# Reading a helix against its target: a minibinder, one step at a time

The starting design is an 89-residue minibinder that lays one helix, its second, across a bacterial DUF4440 domain-containing protein. Structures and outcomes alike are computed, not measured: each verdict on binding is a prediction that rests on a modelled interface.

Target sequence: MEVSKSSSKGQENEVRELYQKVIDGWNKRSADAMAEPFAEDGELIGFDGSQVIGKEEIISHLQPIFADHPTAPFVTKVKNVHLLSPEVAVLRAIAGMVPPGKSDIDPKVNTHHTLIAVKRDGKWQAVLFQNTPAQFHGRPELVQQMTEELRELL

Starting binder sequence: SETKKEYQKLYKEFKELVKKLKKALKDKNVSPSDLYFLAYEYVKLSNSAFDLNPDIYYSEENETEEEKKLRKIFDKAFRLYYRLQRQNR

Structure prediction before any mutation:
Amino acid sequence: MEVSKSSSKGQENEVRELYQKVIDGWNKRSADAMAEPFAEDGELIGFDGSQVIGKEEIISHLQPIFADHPTAPFVTKVKNVHLLSPEVAVLRAIAGMVPPGKSDIDPKVNTHHTLIAVKRDGKWQAVLFQNTPAQFHGRPELVQQMTEELRELL
Amino acid sequence: SETKKEYQKLYKEFKELVKKLKKALKDKNVSPSDLYFLAYEYVKLSNSAFDLNPDIYYSEENETEEEKKLRKIFDKAFRLYYRLQRQNR
């Protein structure tokens, strides 16, 4: 029991670190760094709903985004990591974006993040990262709650 | 009033987005960058419109001129954005 719980906590932390690599890559606007945590067959579903499958395809997709305009860095908070098995994890996070040249989150573009990670040959890899606009549709209290939670991390 | 100013500001922002969407629909090669930034702007303005008028999808007999203008351009932006998404499957 104790050994199992210790092992689970360690695995959860590894998945958190994997997620942070994805976020750090976006925040430093490096397509290679952001894609590095992905499996070769990994998938990105972007803010606009674009589906991109394959590590090389993810790099090619991100390069013009980072090259053409300033991008807003993420401020994120992991909500949970759920080990479905010793080799499969689901990470859920909330995210806010700080527009270039600003010091605060723009609540209108808050998102949910989902990361599905698998452990292959002793290595955790992202097989899905999804960045979904929050859809609170007339529920300003939910926007405020999410924004306030994220602002604590500024 | 402040509410009237908010409607007018958002209307101007939607006008600019509509121009960008129309331009993108005419282009043969819309880039991943264009799609990303148009989506970002569309989501931001749509959420702003919904926050300002939760009933923005509906035509009301007693709607103000500002409400009507915003509703119409909100609908136009939605239709153009939808066409863009279909065009770039």

Near the start of this helix, binder residues P32 and S33 meet target P64, and S33 also hydrogen-bonds to target D68. In the middle, Y36, F37, Y40 and V43 cover a largely nonpolar stretch that includes target W26, F47, I65, M97, V109 and P133. Further along, K44 and D51 form salt bridges with target D106 and K108, and N47 hydrogen-bonds to the backbone of K108. This design is the first baseline. Each step below applies its substitutions to the baseline of the moment.

## 1. Y40E and F50Y

What happens when Y becomes E at position 40, mid-helix, while F becomes Y at position 50? Y40 packs against target M97 and V109; F50 only grazes target H137 and G138.

The pair is predicted to destabilize the complex severely, so the baseline stays. The model finds no placement reliable enough to read new contacts from. A likely reason is that glutamate brings a charge to a nonpolar spot.

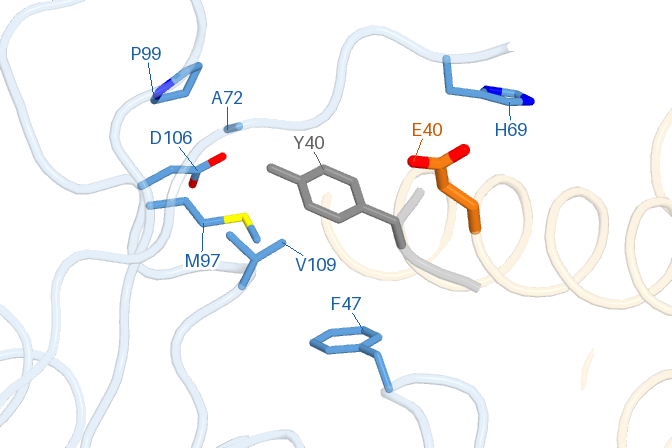
Y40E, with the old side chain in gray, the new one in orange and target residues including M97 and V109 in blue. Dashes in these pictures mark polar contacts in a single prediction; the description keeps to bonds found in a majority of the models.

## 2. F50Y and R89Q

Now F50Y returns, this time with R to Q at position 89, in the tail. Does a hydroxyl on the ring matter when F50 touches so little, and R89 has no steady contact at all?

The predicted effect is close to neutral, and the baseline is kept. Y50 packs on target H137, while Q89 just brushes target G49 and S50. Tyrosine keeps the aromatic ring, which probably explains why so little changes.

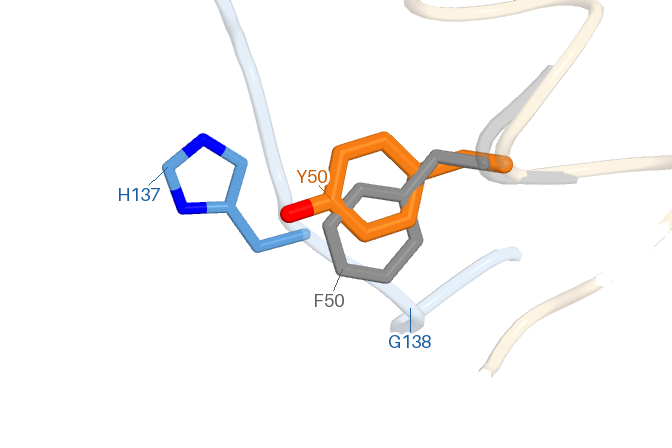
F50Y beside target residues H137 and G138.

## 3. P32L and K44R

Could a larger nonpolar side chain at position 32 and a different positive one at position 44 improve the grip? P32 packs on target P64; K44 pairs with target D106 and packs on K108.

Predicted binding is far weaker, and neither substitution is carried forward. L32 loses steady contact with the target. R44 packs on target K108 and V109 without the salt bridge. Elsewhere, binder D34 gains a hydrogen bond to target H69, Y36 reaches D48 and Y40 reaches F47. The lost contact at position 32 may contribute, but the pair leaves the blame unassigned.

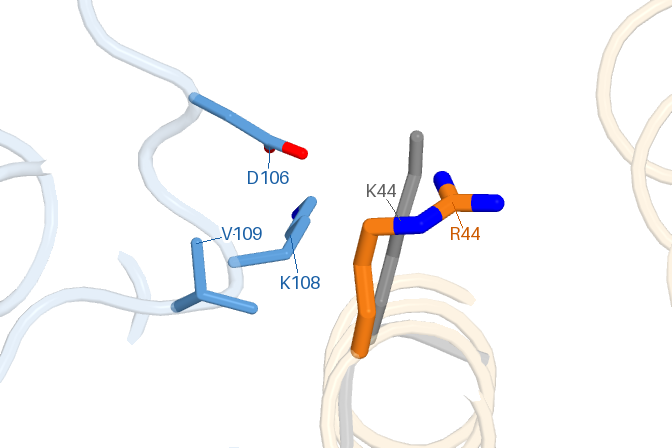
K44R near target residues D106, K108 and V109.

## 4. K44L and D51N

What if both salt bridges lose their binder half? K to L at position 44 removes the partner of target D106, and D to N at position 51 removes the partner of target K108.

The complex is predicted to be strongly destabilized; the baseline is unchanged. No trustworthy placement emerges for either new side chain. The simplest inference is charge: leucine and asparagine are both neutral, so neither can replace the ionic pairing.

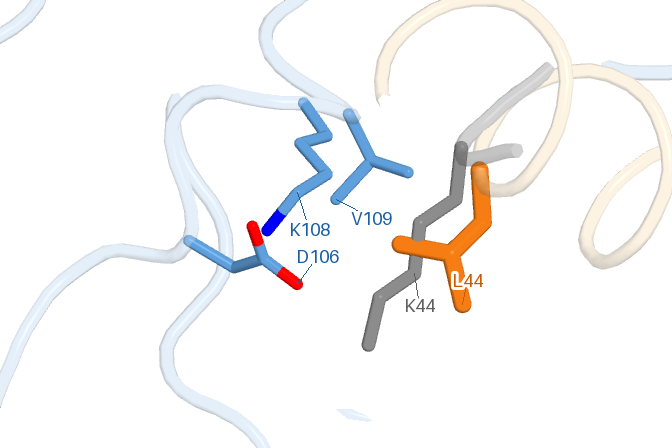
K44L near target residues D106, K108 and V109.

## 5. S48D and F50Y

If target K108 is positive, would another acid nearby help? S48 barely meets K108, and here it becomes D, alongside F50Y once more.

The predicted effect is negative, though not among the most severe, and the baseline holds. D48 does form a salt bridge with target K108, and Y50 packs on H137 and G138. On contacts alone this looks like a gain, so they don't explain the result. One clue is that binder D51 already pairs with K108, which may make a second acid redundant.

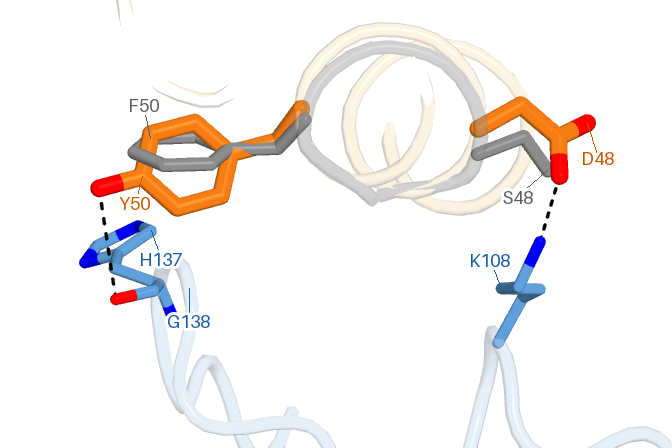
S48D and F50Y near target residues K108, H137 and G138.

## 6. S33L and S48Y

Can two small serines give way to bulk? S33 packs on target P64 and D68 and hydrogen-bonds to D68; S48 only skims K108. They become L and Y.

Predicted binding is much weaker, and both serines stay in the baseline. The model can't place the new side chains with confidence. Leucine can't make the hydrogen bond that S33 offers D68, which is one possible factor, but the two changes can't be separated.

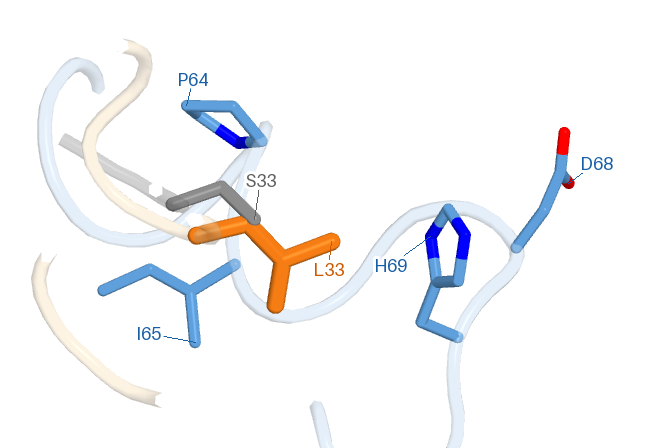
S33L near target residues P64, I65, D68 and H69.

## 7. L35F and Y40K

Position 40 is tested again, now with K, while L35, which lightly touches target D48, becomes F. Does a positive charge fare differently from a negative one beside target M97 and V109?

It doesn't appear to: the complex is predicted to be heavily destabilized, and the baseline survives. The contacts of F35 and K40 can't be read reliably. As with glutamate, a charged group probably suits these nonpolar neighbors poorly.

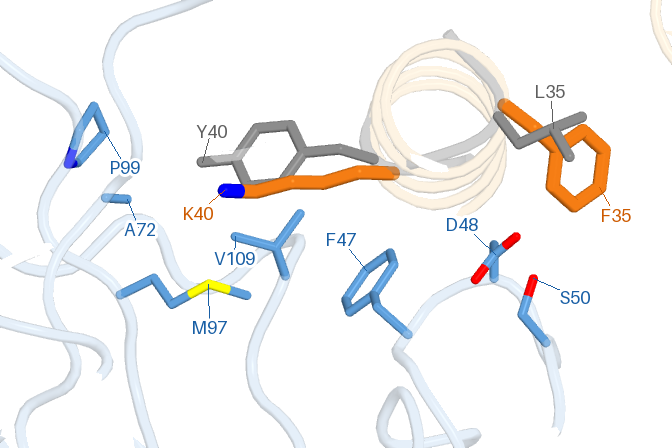
L35F and Y40K laid onto the earlier design's pose, near target residues including D48, M97 and V109.

## 8. F50G and Y81E

F50 seems peripheral, so can its side chain simply go? Here it becomes G, while Y81 on the third helix, which has no steady target contact, becomes E.

The predicted effect is strongly negative, and the baseline keeps both aromatics. G50 loses steady contact, and E81 never makes any. The changes spread: binder Y36 picks up target G46 and D48 and a hydrogen bond to the backbone of F47, but leaves W26, while S33 leaves D68. Losing the ring at position 50 may matter, though its faint contacts hardly account for so large a drop.

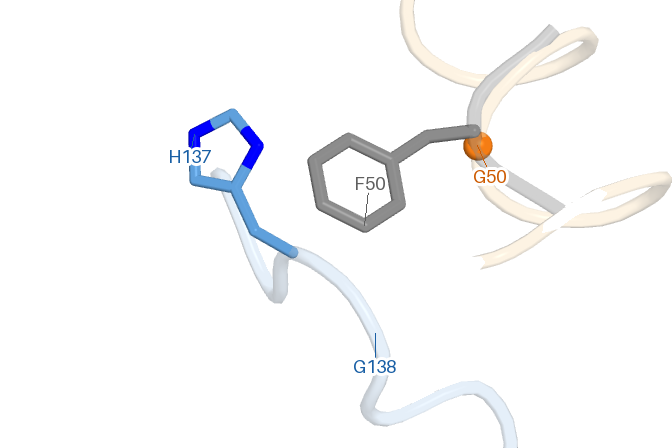
F50G beside target residues H137 and G138.

## 9. Y36I and F37Q

How much does the helix rely on its aromatic pair? Y36 packs on target W26, F47 and I65, and F37 on H69 and T71. They become I and Q.

Predicted binding falls sharply, and the baseline retains the pair. No dependable pose is available for comparison. Both substitutions remove an aromatic ring, and glutamine is also polar, so lost aromatic packing is a reasonable inference.

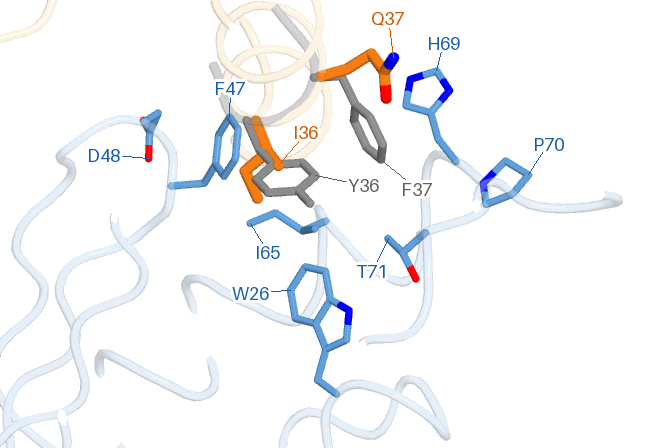
Y36I and F37Q laid onto the earlier design's pose, near target residues including W26, F47, I65, H69 and T71.

## 10. Y36W and K44R

If aromatic character matters at position 36, is a larger ring better still? Y36 becomes W, and K44, the partner of target D106, becomes R.

The pair is predicted to destabilize the complex, clearly but not drastically, so the baseline stands. Yet W36 touches more of the target: W26, F47, D48, I65 and T71. R44 packs on V109, Y40 adds F47, and both D34 and the backbone of S33 hydrogen-bond to H69, while S33 leaves D68. These contacts don't explain the loss; a longer list isn't necessarily a better interface.

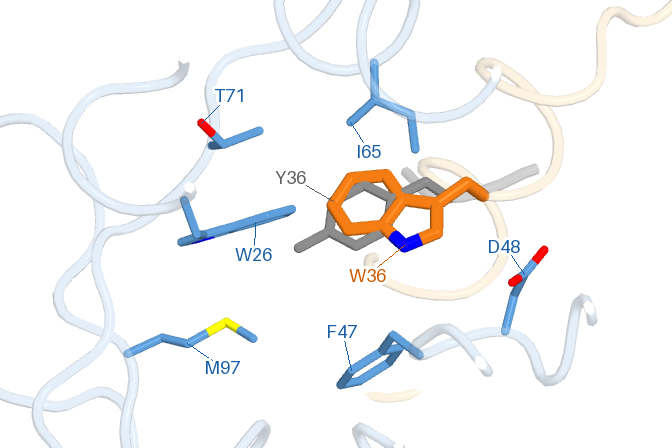
Y36W near target residues including W26, F47, D48, I65 and T71.

## 11. K44M and F50M

Can flexible, nonpolar methionine serve at both positions 44 and 50, replacing the lysine paired with target D106 and the phenylalanine near H137?

Predicted binding is plainly weaker, and the baseline stays put. M44 still packs on target K108 and M50 packs on H137, while binder S46 and N47 gain hydrogen bonds to Q135. What's missing is the positive charge facing D106, a plausible cost that the new contacts don't seem to repay.

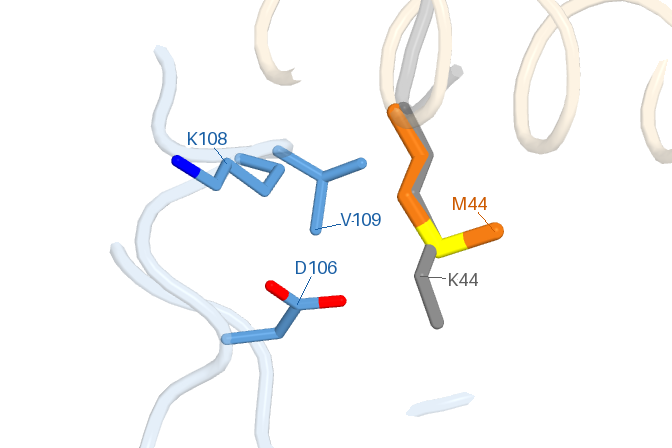
K44M near target residues D106, K108 and V109.

## 12. Y40W and K44D

Next, Y to W at position 40 enlarges the ring over target M97 and V109, and K to D at position 44 reverses the charge facing target D106. Which consideration dominates?

The complex is predicted to be greatly destabilized; the baseline remains. W40 packs on F47, A72, M97 and V109, a wider footprint than before. D44, however, puts a negative charge close to the negative D106, and that repulsion is the likelier problem.

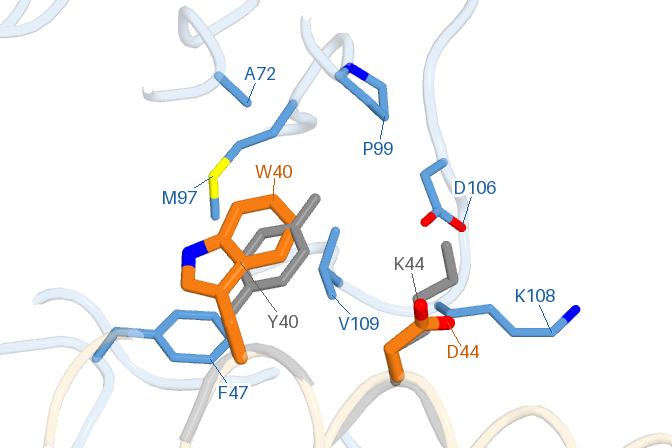
Y40W and K44D near target residues including F47, A72, M97, D106 and V109.

## 13. S33G and K44R

What if S33 gives up its side chain, and with it the packing on target P64 and the hydrogen bond to D68? It becomes G, while K44 becomes R.

The pair is predicted to stabilize the complex, and both substitutions enter the baseline. G33 only grazes target P64, I65 and H69; R44 packs on K108 and V109; binder D34 hydrogen-bonds to H69. The contacts don't fully explain the gain. Arginine does preserve the positive charge near D106, even without a salt bridge in the model.

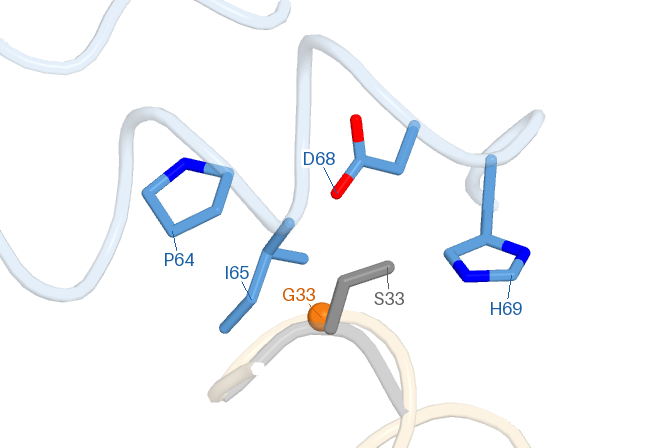
S33G near target residues P64, I65, D68 and H69.

## 14. A39Y and Y40L

With G33 and R44 in place, can the aromatic group shift one position along? A39, packed on target D48, becomes Y, and Y40, packed on M97 and V109, becomes L.

Predicted binding is far weaker, so the new baseline is untouched. Y39 packs on target F47 and D48, L40 on F47 and V109, and F50 gains H137. Contact with M97 is gone. Leucine is nonpolar but lacks a ring, which suggests that nonpolar character alone isn't enough at position 40.

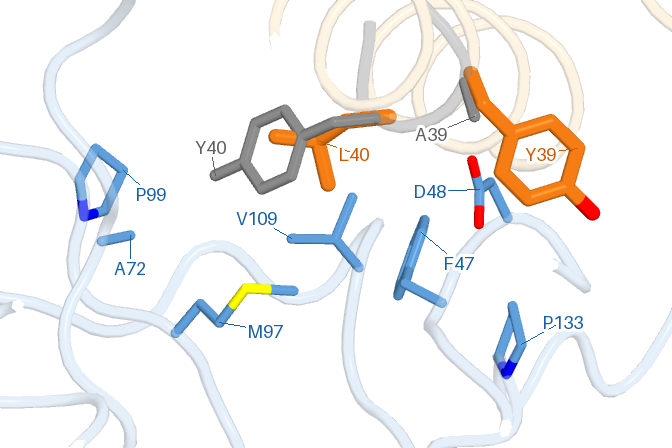
A39Y and Y40L near target residues including F47, D48, M97 and V109.

## 15. T3E and G33S

Would restoring serine at position 33, where glycine barely meets the target, recover something useful? G33 becomes S, and T3 on the first helix, far from any steady contact, becomes E.

The predicted effect is negative, and G33 stays in the baseline. S33 regains its packing on target P64, I65 and D68 and its hydrogen bond to D68, while D34 loses its bond to H69. E3 touches nothing. The regained contacts would suggest the opposite outcome, so the cause remains open.

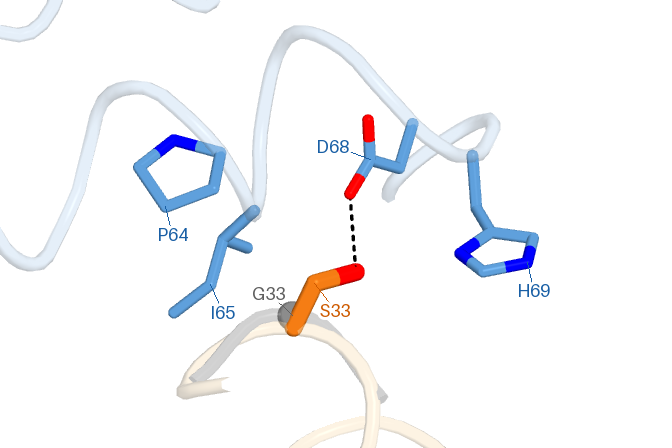
G33S near target residues P64, I65, D68 and H69.

## 16. S31T and P32S

Finally, what do small polar residues do where the helix begins? S31, just grazing target D68, becomes T, and P32, packed on H61 and P64, becomes S.

Predicted binding is stronger, and both substitutions join the baseline. S32 hydrogen-bonds to the backbone of target H61 and packs on that residue, while T31 skims P64. D34 loses its bond to H69. The new hydrogen bond at position 32 is a plausible source of the gain, though T31 arrived with it.

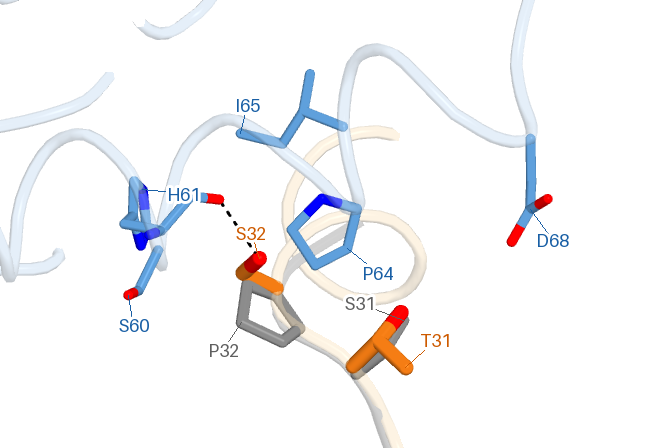
S31T and P32S near target residues S60, H61, P64, I65 and D68.

## What this target wants

The overall best design is this last baseline, carrying S31T, P32S, S33G and K44R, with predicted binding stronger than the start.

Final binder sequence: SETKKEYQKLYKEFKELVKKLKKALKDKNVTSGDLYFLAYEYVRLSNSAFDLNPDIYYSEENETEEEKKLRKIFDKAFRLYYRLQRQNR

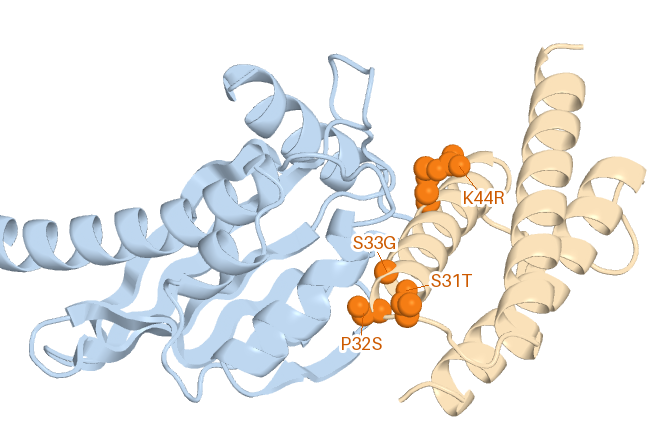
The whole final complex, with the target in pale blue, the binder in pale orange and the side chains that differ from the start as orange spheres.

Every step changed two residues at once, so these lessons are what the predictions favor, not proof about single positions.

The center of the helix wants aromatics. Position 40 favors tyrosine against target M97 and V109: glutamate, lysine, tryptophan and leucine all appear in strongly losing pairs. Position 36 favors tyrosine against W26, F47 and I65, with isoleucine and tryptophan both in losing pairs. F37 also seems worth keeping, though only glutamine was tried there. Beside them, A39 is small, and its one larger replacement fared badly.

Position 44 favors a positive charge near target D106. Arginine appears in one gain as well as two losses, while leucine, methionine and aspartate appear only in losses. D51 complements target K108 and is best kept acidic, but adding another acid at position 48 isn't favored.

At the start of the helix, small residues look best: serine at 32 and glycine at 33, with leucine disfavored at both. At position 50, keep an aromatic ring; tyrosine looks tolerable, while glycine and methionine appear in losing pairs.

Above all, avoid charge in the nonpolar center, avoid a negative charge facing D106, and don't judge a substitution by its number of contacts alone.